Client: The target is type-4 uracil-DNA glycosylase from Actinomycetota, with this sequence: MDERQASWEDLRRQATERLGPNAVFGEGPIGATVAIVGEAPGEQEDRAGKPFVGRAGKLLNELLEEAGIDRSEVYVTNTVKVRPTAEKDGRTKNRPPRVGEVREGVEILLPELRAVGPAVLVLLGNTPSKALIDKSFAMKKDRGVVRESILGLPAIATYHPAYLLRLQGTPGYDEARGESIGDLSAARDAAKG

The starting minibinder is: SLQEFFEYLDEPDVDLFKYHMKKGLTGKQIVRIIWSKEGDESQVESQLDLFVEYVGEDDDNLQ

The two are predicted to dock like this:
């Protein structure tokens, strides 16, 4: 445990040296049985230096609670550690992460997850799912199915909470939200076995 | 083109966009409806910029 904590701290330092001071590293207990992997920091995560603290993060907290999971007991991180941005007309704007940025993020993510040592991965959205399972991943057919990740750990993919926010107010929202809770519950149950 | 814009979205978001298209809304209106749900105007503006880049400022005839 102390050796893994020191390794994790060394990896966090290395990530900052490689990616710059705005890198947002994962948060949560080393040895957490569940690790949750999202796409990339947004504006609020960038400012706070912490993953999943904006509106999507607040929804994630609600979904975890409804699935019987205490967020303080899970490890939370992203595939890409630096908010993807572009400059236009003197303003900073979000953009999708580039293939090279995803690849570089994964190079850091894999030793990060090994240092944490989880029993199961929860993958939020296409970016982590394609990176850690299979390039051909499709949310409609592959969501909720226990798959072996490239780390050799079982992984369950589900909707990114930002997608659920975008879906609010449509007829499909309640079903998608329920599916996410079910997927999180399945991850909790897989972690116990 | 609209197809080029869709290539920047995950499949569920493409389906969500198409759901709103059936209501006769313009593309800019749809972007604002969908991405305002995240509560981040910077994200809305970012998606509007992306939409305009591939589809153009005049989007009256998405249907």
């Amino acid at each position: 445990m102390d050796e893994r904590q020191a390794s994790w701290e060394d990896l966090r330092r290395q990530a900052t040296e490689r990616l710059g001071p705005n890198a947002v590293f994962g948060e949560g207990p080393i040895g957490a049985t569940v690790a949750i992997v999202g796409e990339a920091p947004g504006e609020q995560e960038d400012r706070a230096g912490k993953p999943f603290v904006g509106r999507a993060g607040k929804l994630l907290n609600e979904l975890l609670e409804e699935a019987g999971i205490d967020r303080s007991e899970v490890y939370v991180t992203n595939t890409v550690k630096v908010r993807p941005t572009a400059e236009k007309d003197g303003r900073t704007k979000n953009r999708p992460p580039r293939v090279g940025e995803v690849r570089e993020g994964v190079e850091i993510l894999l030793p990060e997850l090994r240092a944490v040592g989880p029993a199961v991965l929860v993958l939020l959205g296409n970016t982590p799912s394609k990176a850690l399972i299979d390039k051909s991943f499709a949310m409609k057919k592959d969501r909720g199915v226990v798959r072996e990740s490239i780390l050799g750990l079982p992984a369950i993919a589900t909707y990114h909470p930002a997608y659920l926010l975008r879906l609010q107010g449509t007829p499909g929202y309640d079903e998608a939200r329920g599916e996410s809770i079910g997927d999180l519950s399945a991850a909790r149950d897989a972690a116990k076995g | 083109s609209l197809q080029e814009f869709f290539e920047y979205l995950d499949e569920p978001d493409v389906d969500l966009f198409k759901y709103h298209m059936k209501k006769g809304l313009t593309g800019k209106q749809i972007v604002r409806i969908i991405w305002s749900k995240e509560g981040d105007e910077s994200q809305v503006e970012s998606q509007l910029d992306l939409f305009v880049e591939y589809v153009g400022e005049d989007d009256d005839n998405l249907q």

Consultant: All the structures and outcomes here come from computational prediction, not from laboratory measurement.

Client: What does E38T do, in the binder's third helix?

Consultant: Predicted affinity falls sharply. E38 rests against the target's A162 and R166 and forms a salt bridge with that arginine. Threonine, shorter and uncharged, only grazes this patch, and binder Q43 also loses its hydrogen bond to target N94. The site probably needs glutamate's reach and negative charge.

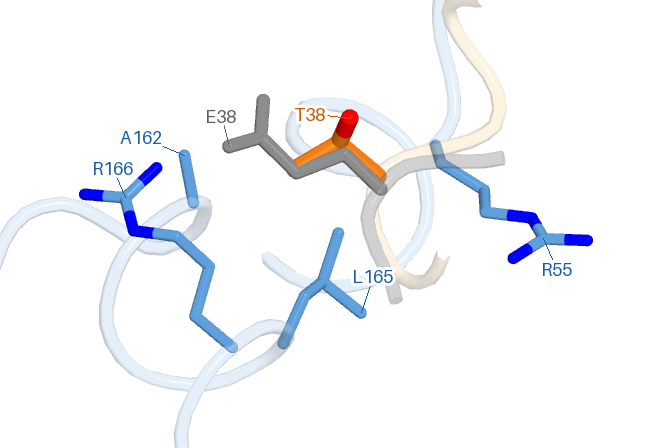
E38T near target R55, A162, L165 and R166, with the old side chain gray, the new one orange and target residues blue. In every panel, a dashed line is a polar contact in that particular model; a bond that most other predictions lack is treated as absent in the text.

Client: How about a hydrophobic residue there, E38I?

Consultant: It is predicted to be very damaging, and the binder can no longer be placed reliably on the target. Isoleucine cannot pair with target R166, so a nonpolar surface seems a poor substitute for the salt bridge.

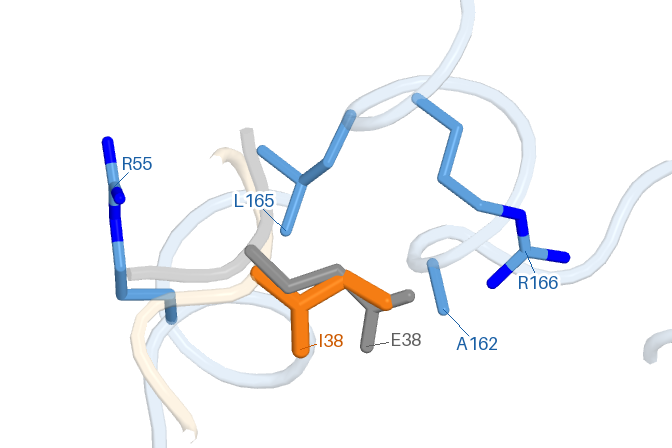
E38I beside target R55, A162, L165 and R166.

Client: And K37Y/E38Q, in the same helix?

Consultant: Predicted binding is much weaker, with no dependable bound structure. Binder K37 normally lies against target L165 and R166 and hydrogen-bonds to the backbone of Q168. Glutamine at 38 keeps glutamate's length without its charge, which may matter, but the bulky tyrosine could also be responsible.

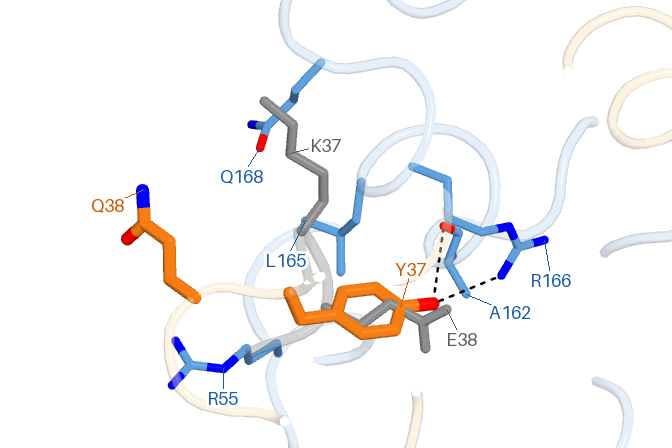
K37Y/E38Q with target R55, A162, L165, R166 and Q168.

Client: What happens with D15G, in the second helix?

Consultant: Predicted affinity decreases. D15 forms a salt bridge with target K140, whereas glycine makes no lasting contact. A new hydrogen bond from binder S42 to the backbone of target N94 does not compensate. The lost charge pair is a likely cause, and glycine may also loosen the helix.

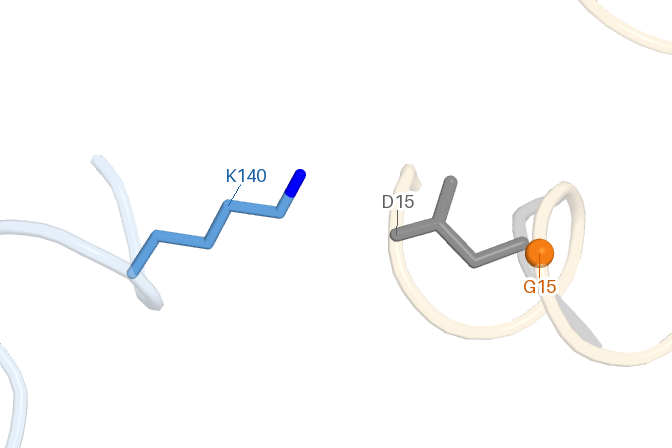
D15G next to target K140.

Client: What about a large side chain there, D15W?

Consultant: This too is predicted to be harmful. Tryptophan reaches target L167, but the salt bridge to target K140 goes, and binder E11 loses its own bridge to that lysine. Since a tiny and a bulky replacement both do worse, the missing negative charge is the simplest explanation.

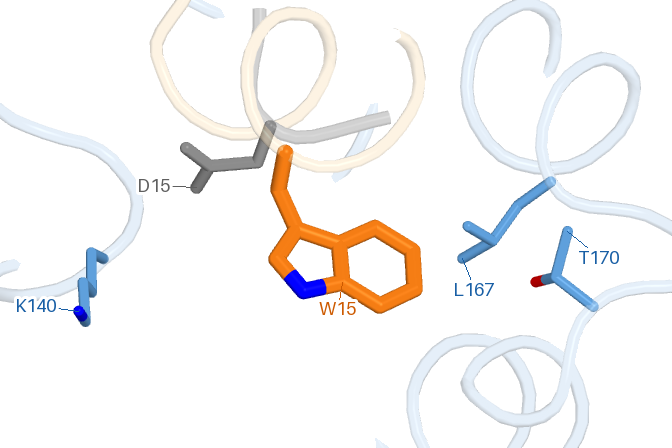
D15W among target K140, L167 and T170.

Client: How does W35D/S46D fare, across the third and fourth helices?

Consultant: Predicted affinity falls steeply. In the starting design, W35 leans on target R166 and S46 hydrogen-bonds to the backbone of target N94. The variant's placement is too uncertain to describe new contacts. Losing an aromatic surface beside the arginine may hurt, but the two mutations cannot be separated.

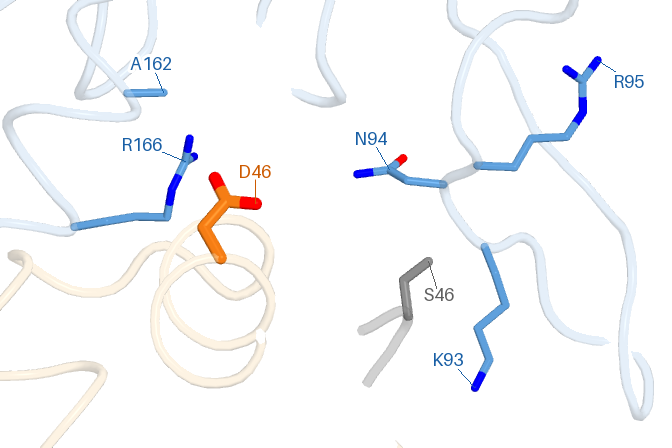
S46D, with the variant overlaid on the earlier design's pose, and target K93, N94, R95, A162 and R166.

Client: What about P12M, early in the second helix?

Consultant: Predicted affinity rises, and this variant replaces the starting design as the reference for comparison. Proline touches target M139 and Y163; methionine keeps both and extends to K140 and Y159. Its long, flexible, nonpolar side chain probably fills this largely hydrophobic patch better. Elsewhere, binder K37 gains packing against target Q168, while binder D10 loses its packing against target N126.

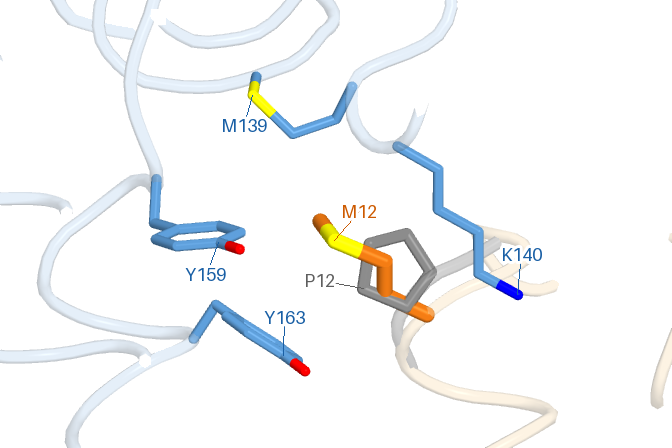
P12M with target M139, K140, Y159 and Y163.

Client: What does Y8E/E53K do, in the first and fourth helices?

Consultant: The pair is predicted to be advantageous and joins P12M in the reference. Y8 had been touching target P96, but glutamate there has no persistent partner, and neither residue at 53 has one. The contacts do not explain the gain, and neither mutation can be credited alone.

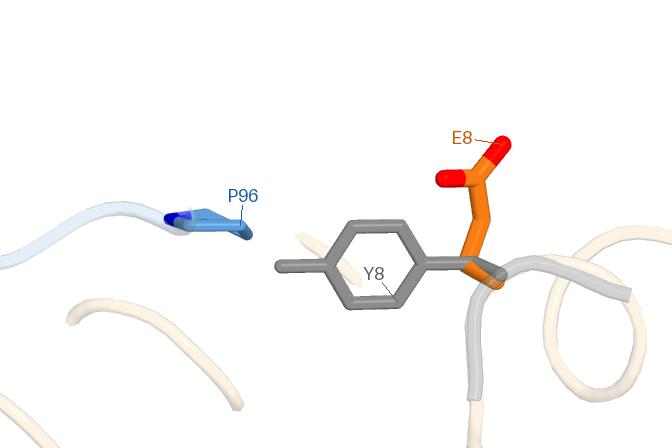
Y8E near target P96.

Client: And L16I/Y19W, both in the second helix?

Consultant: Predicted binding is stronger, so both mutations enter the reference. Isoleucine keeps leucine's contacts with target R166 and L167 and adds Y163. Tryptophan covers target T170 and P171, as tyrosine did, and adds G169. The backbone of binder S36 also gains a hydrogen bond to target R55. Broader packing along this target helix and loop plausibly helps, though each mutation's share is unknown.

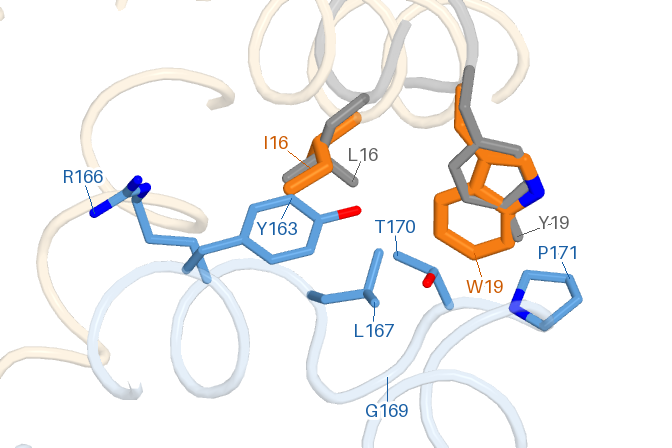
L16I/Y19W with target Y163, R166, L167, G169, T170 and P171.

Client: What is the effect of S36V, in the third helix?

Consultant: Predicted affinity decreases greatly. The backbone hydrogen bond to target R55 survives, binder W19 loses touch with target G169, and binder K37 gains a hydrogen bond to target Q168. These small shifts hardly account for so large a loss. Branched valine may fit this part of the helix poorly, but that is conjecture.

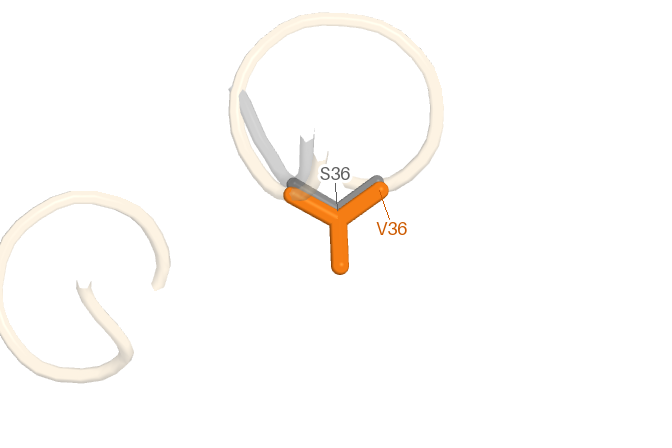
S36V, with no target residue near enough to be drawn.

Client: How about D40H, in the loop after that helix?

Consultant: It is predicted to be highly damaging, leaving the binding arrangement uncertain. D40 hydrogen-bonds to target N94 and to the backbone of target E43, despite sitting near that glutamate's negative charge. Histidine would ease the repulsion, so the result suggests that aspartate's hydrogen bonds or compact shape matter more.

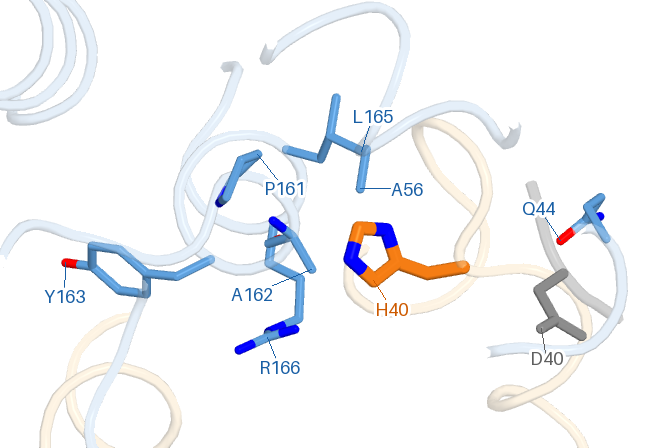
D40H overlaid on the earlier design's pose, with target Q44, A56, P161, A162, Y163, L165 and R166.

Client: What about M12Y/E45A, in the second and fourth helices?

Consultant: Predicted binding is far weaker. Tyrosine retains target M139, K140 and Y163 and adds a hydrogen bond to the K140 backbone, but loses Y159. Alanine at 45 still touches target K93, as glutamate does. Binder W19 and Q43 also let go of target G169 and N94, respectively. A rigid ring may fit less well than methionine, though removing a negative charge beside K93 could also contribute.

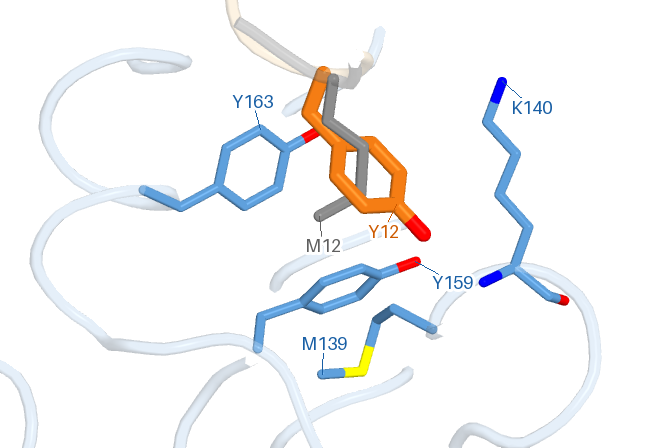
M12Y beside target M139, K140, Y159 and Y163.

Client: And W35Q/E38W, in the third helix?

Consultant: This variant is predicted to be severely harmful, and no trustworthy complex emerges. Both original residues press against target R166, with E38 supplying a salt bridge. Replacing both probably dismantles the arginine's surroundings, although the blame cannot be divided.

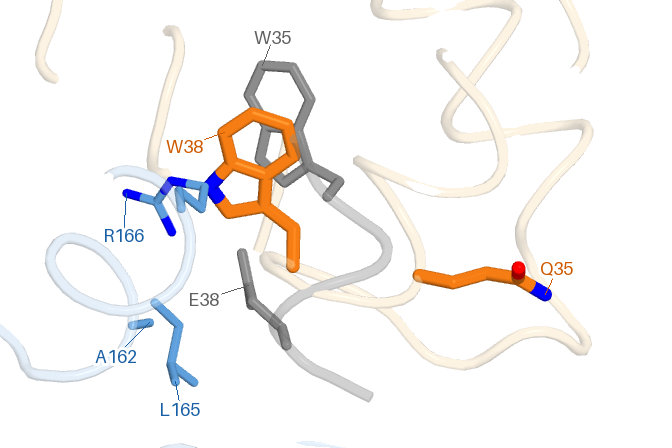
W35Q/E38W superimposed on the earlier design's pose, with target A162, L165 and R166.

Client: What does D10E do, in the loop before the second helix?

Consultant: Predicted affinity falls. Either acid hydrogen-bonds to target N126, but with glutamate, binder W19 loses target G169 and binder D40 loses its hydrogen bond to target E43. The extra length may nudge the binder out of position even though the charge is conserved.

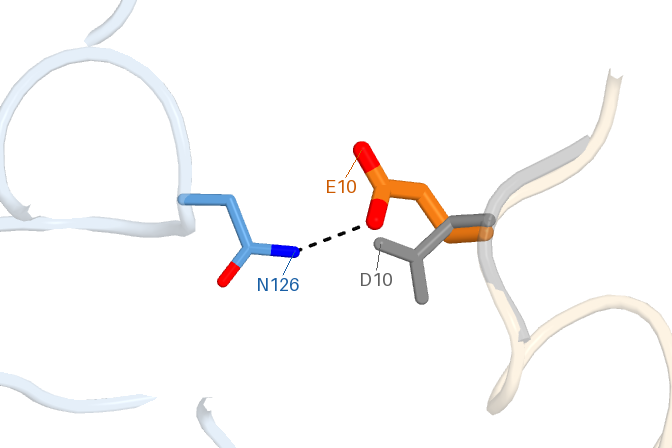
D10E next to target N126.

Client: How does I16V/S46N fare, in the second and fourth helices?

Consultant: There is a large decrease in predicted affinity. The smaller valine keeps target L167 but no longer reaches Y163 or R166. Asparagine preserves the hydrogen bond to the backbone of target N94 and adds packing there, while binder Q43 loses its bond to N94. Binder E38 also stops packing against target R166. Either thinner packing at 16 or crowding at 46 could be the cause.

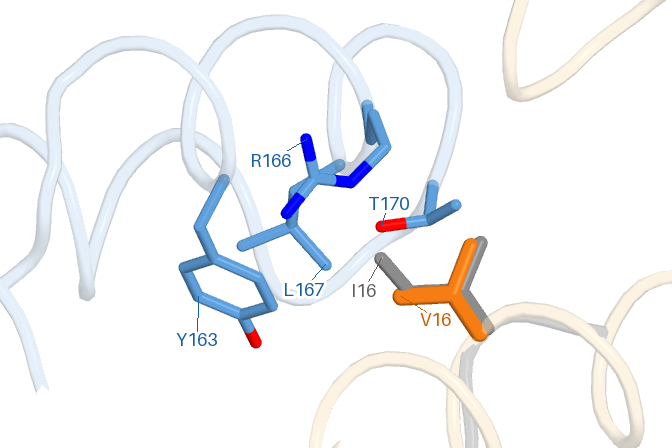
I16V with target Y163, R166, L167 and T170.

Client: What about Q43E, in the binder's fourth helix?

Consultant: It is predicted to be tolerated, with essentially no change, so the reference keeps Q43. Glutamine and glutamate both hydrogen-bond to target N94, suggesting that this neutral partner accepts an amide or an acid of similar size.

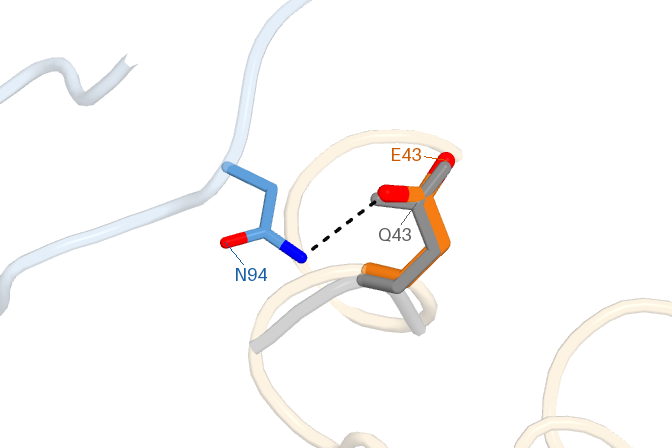
Q43E beside target N94.

Client: And D13R/E38Q, in the second and third helices?

Consultant: Predicted binding is much weaker, and the binder's position becomes unreliable. D13 and E38 both form salt bridges with target R166. The variant neutralizes one acid and makes the other positive, probably turning attraction into repulsion, though neither mutation is isolated here.

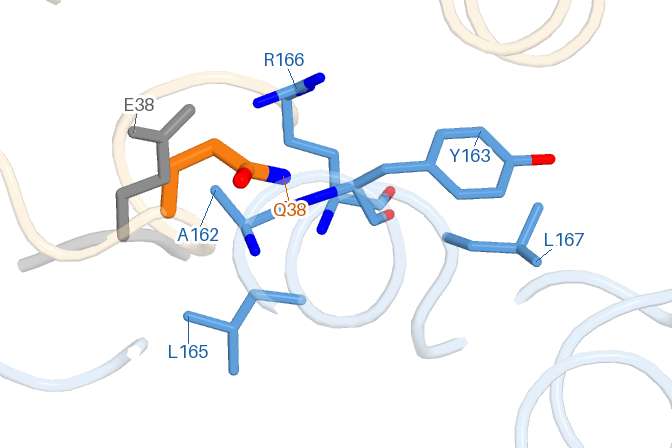
E38Q, with the variant overlaid on the earlier design's pose, near target A162, Y163, L165, R166 and L167.

Client: Which design is best overall?

Consultant: The one carrying Y8E/P12M/L16I/Y19W/E53K. Its predicted binding is far stronger than the starting design's, and its interface is modelled with confidence. Its sequence is: SLQEFFEELDEMDVDIFKWHMKKGLTGKQIVRIIWSKEGDESQVESQLDLFVKYVGEDDDNLQ

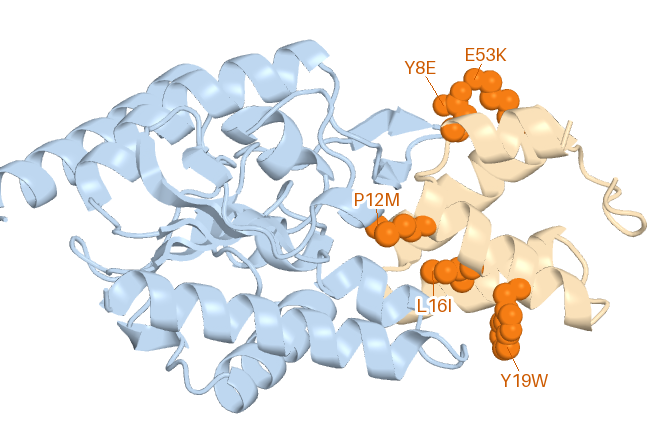
The whole final complex, with the target pale blue, the binder pale orange and side chains that differ from the start as orange spheres.

Client: So what does this target want from a binder?

Consultant: The predictions favor acidic side chains facing its basic ones. Target R166 is central, paired with binder D13 and E38 and flanked by I16, I34 and W35. Target K140 pairs with binder E11 and D15. Single mutations support keeping E38 most strongly, and also D15.

They also favor generous nonpolar packing from the second helix: flexible methionine at 12 against target M139, Y159 and Y163, and isoleucine at 16 together with tryptophan at 19 along target Y163 to P171. Target N94 takes polar partners, with aspartate at binder position 40, serine at 46, and glutamine or glutamate at 43. Y8E/E53K is favored as a pair, for unclear reasons.

The predictions argue against removing the acids at 15, 38 or 40, lengthening D10, or putting valine at 36. Replacing W35, shrinking I16 and putting tyrosine at 12 also look risky, though that evidence comes only from paired mutations.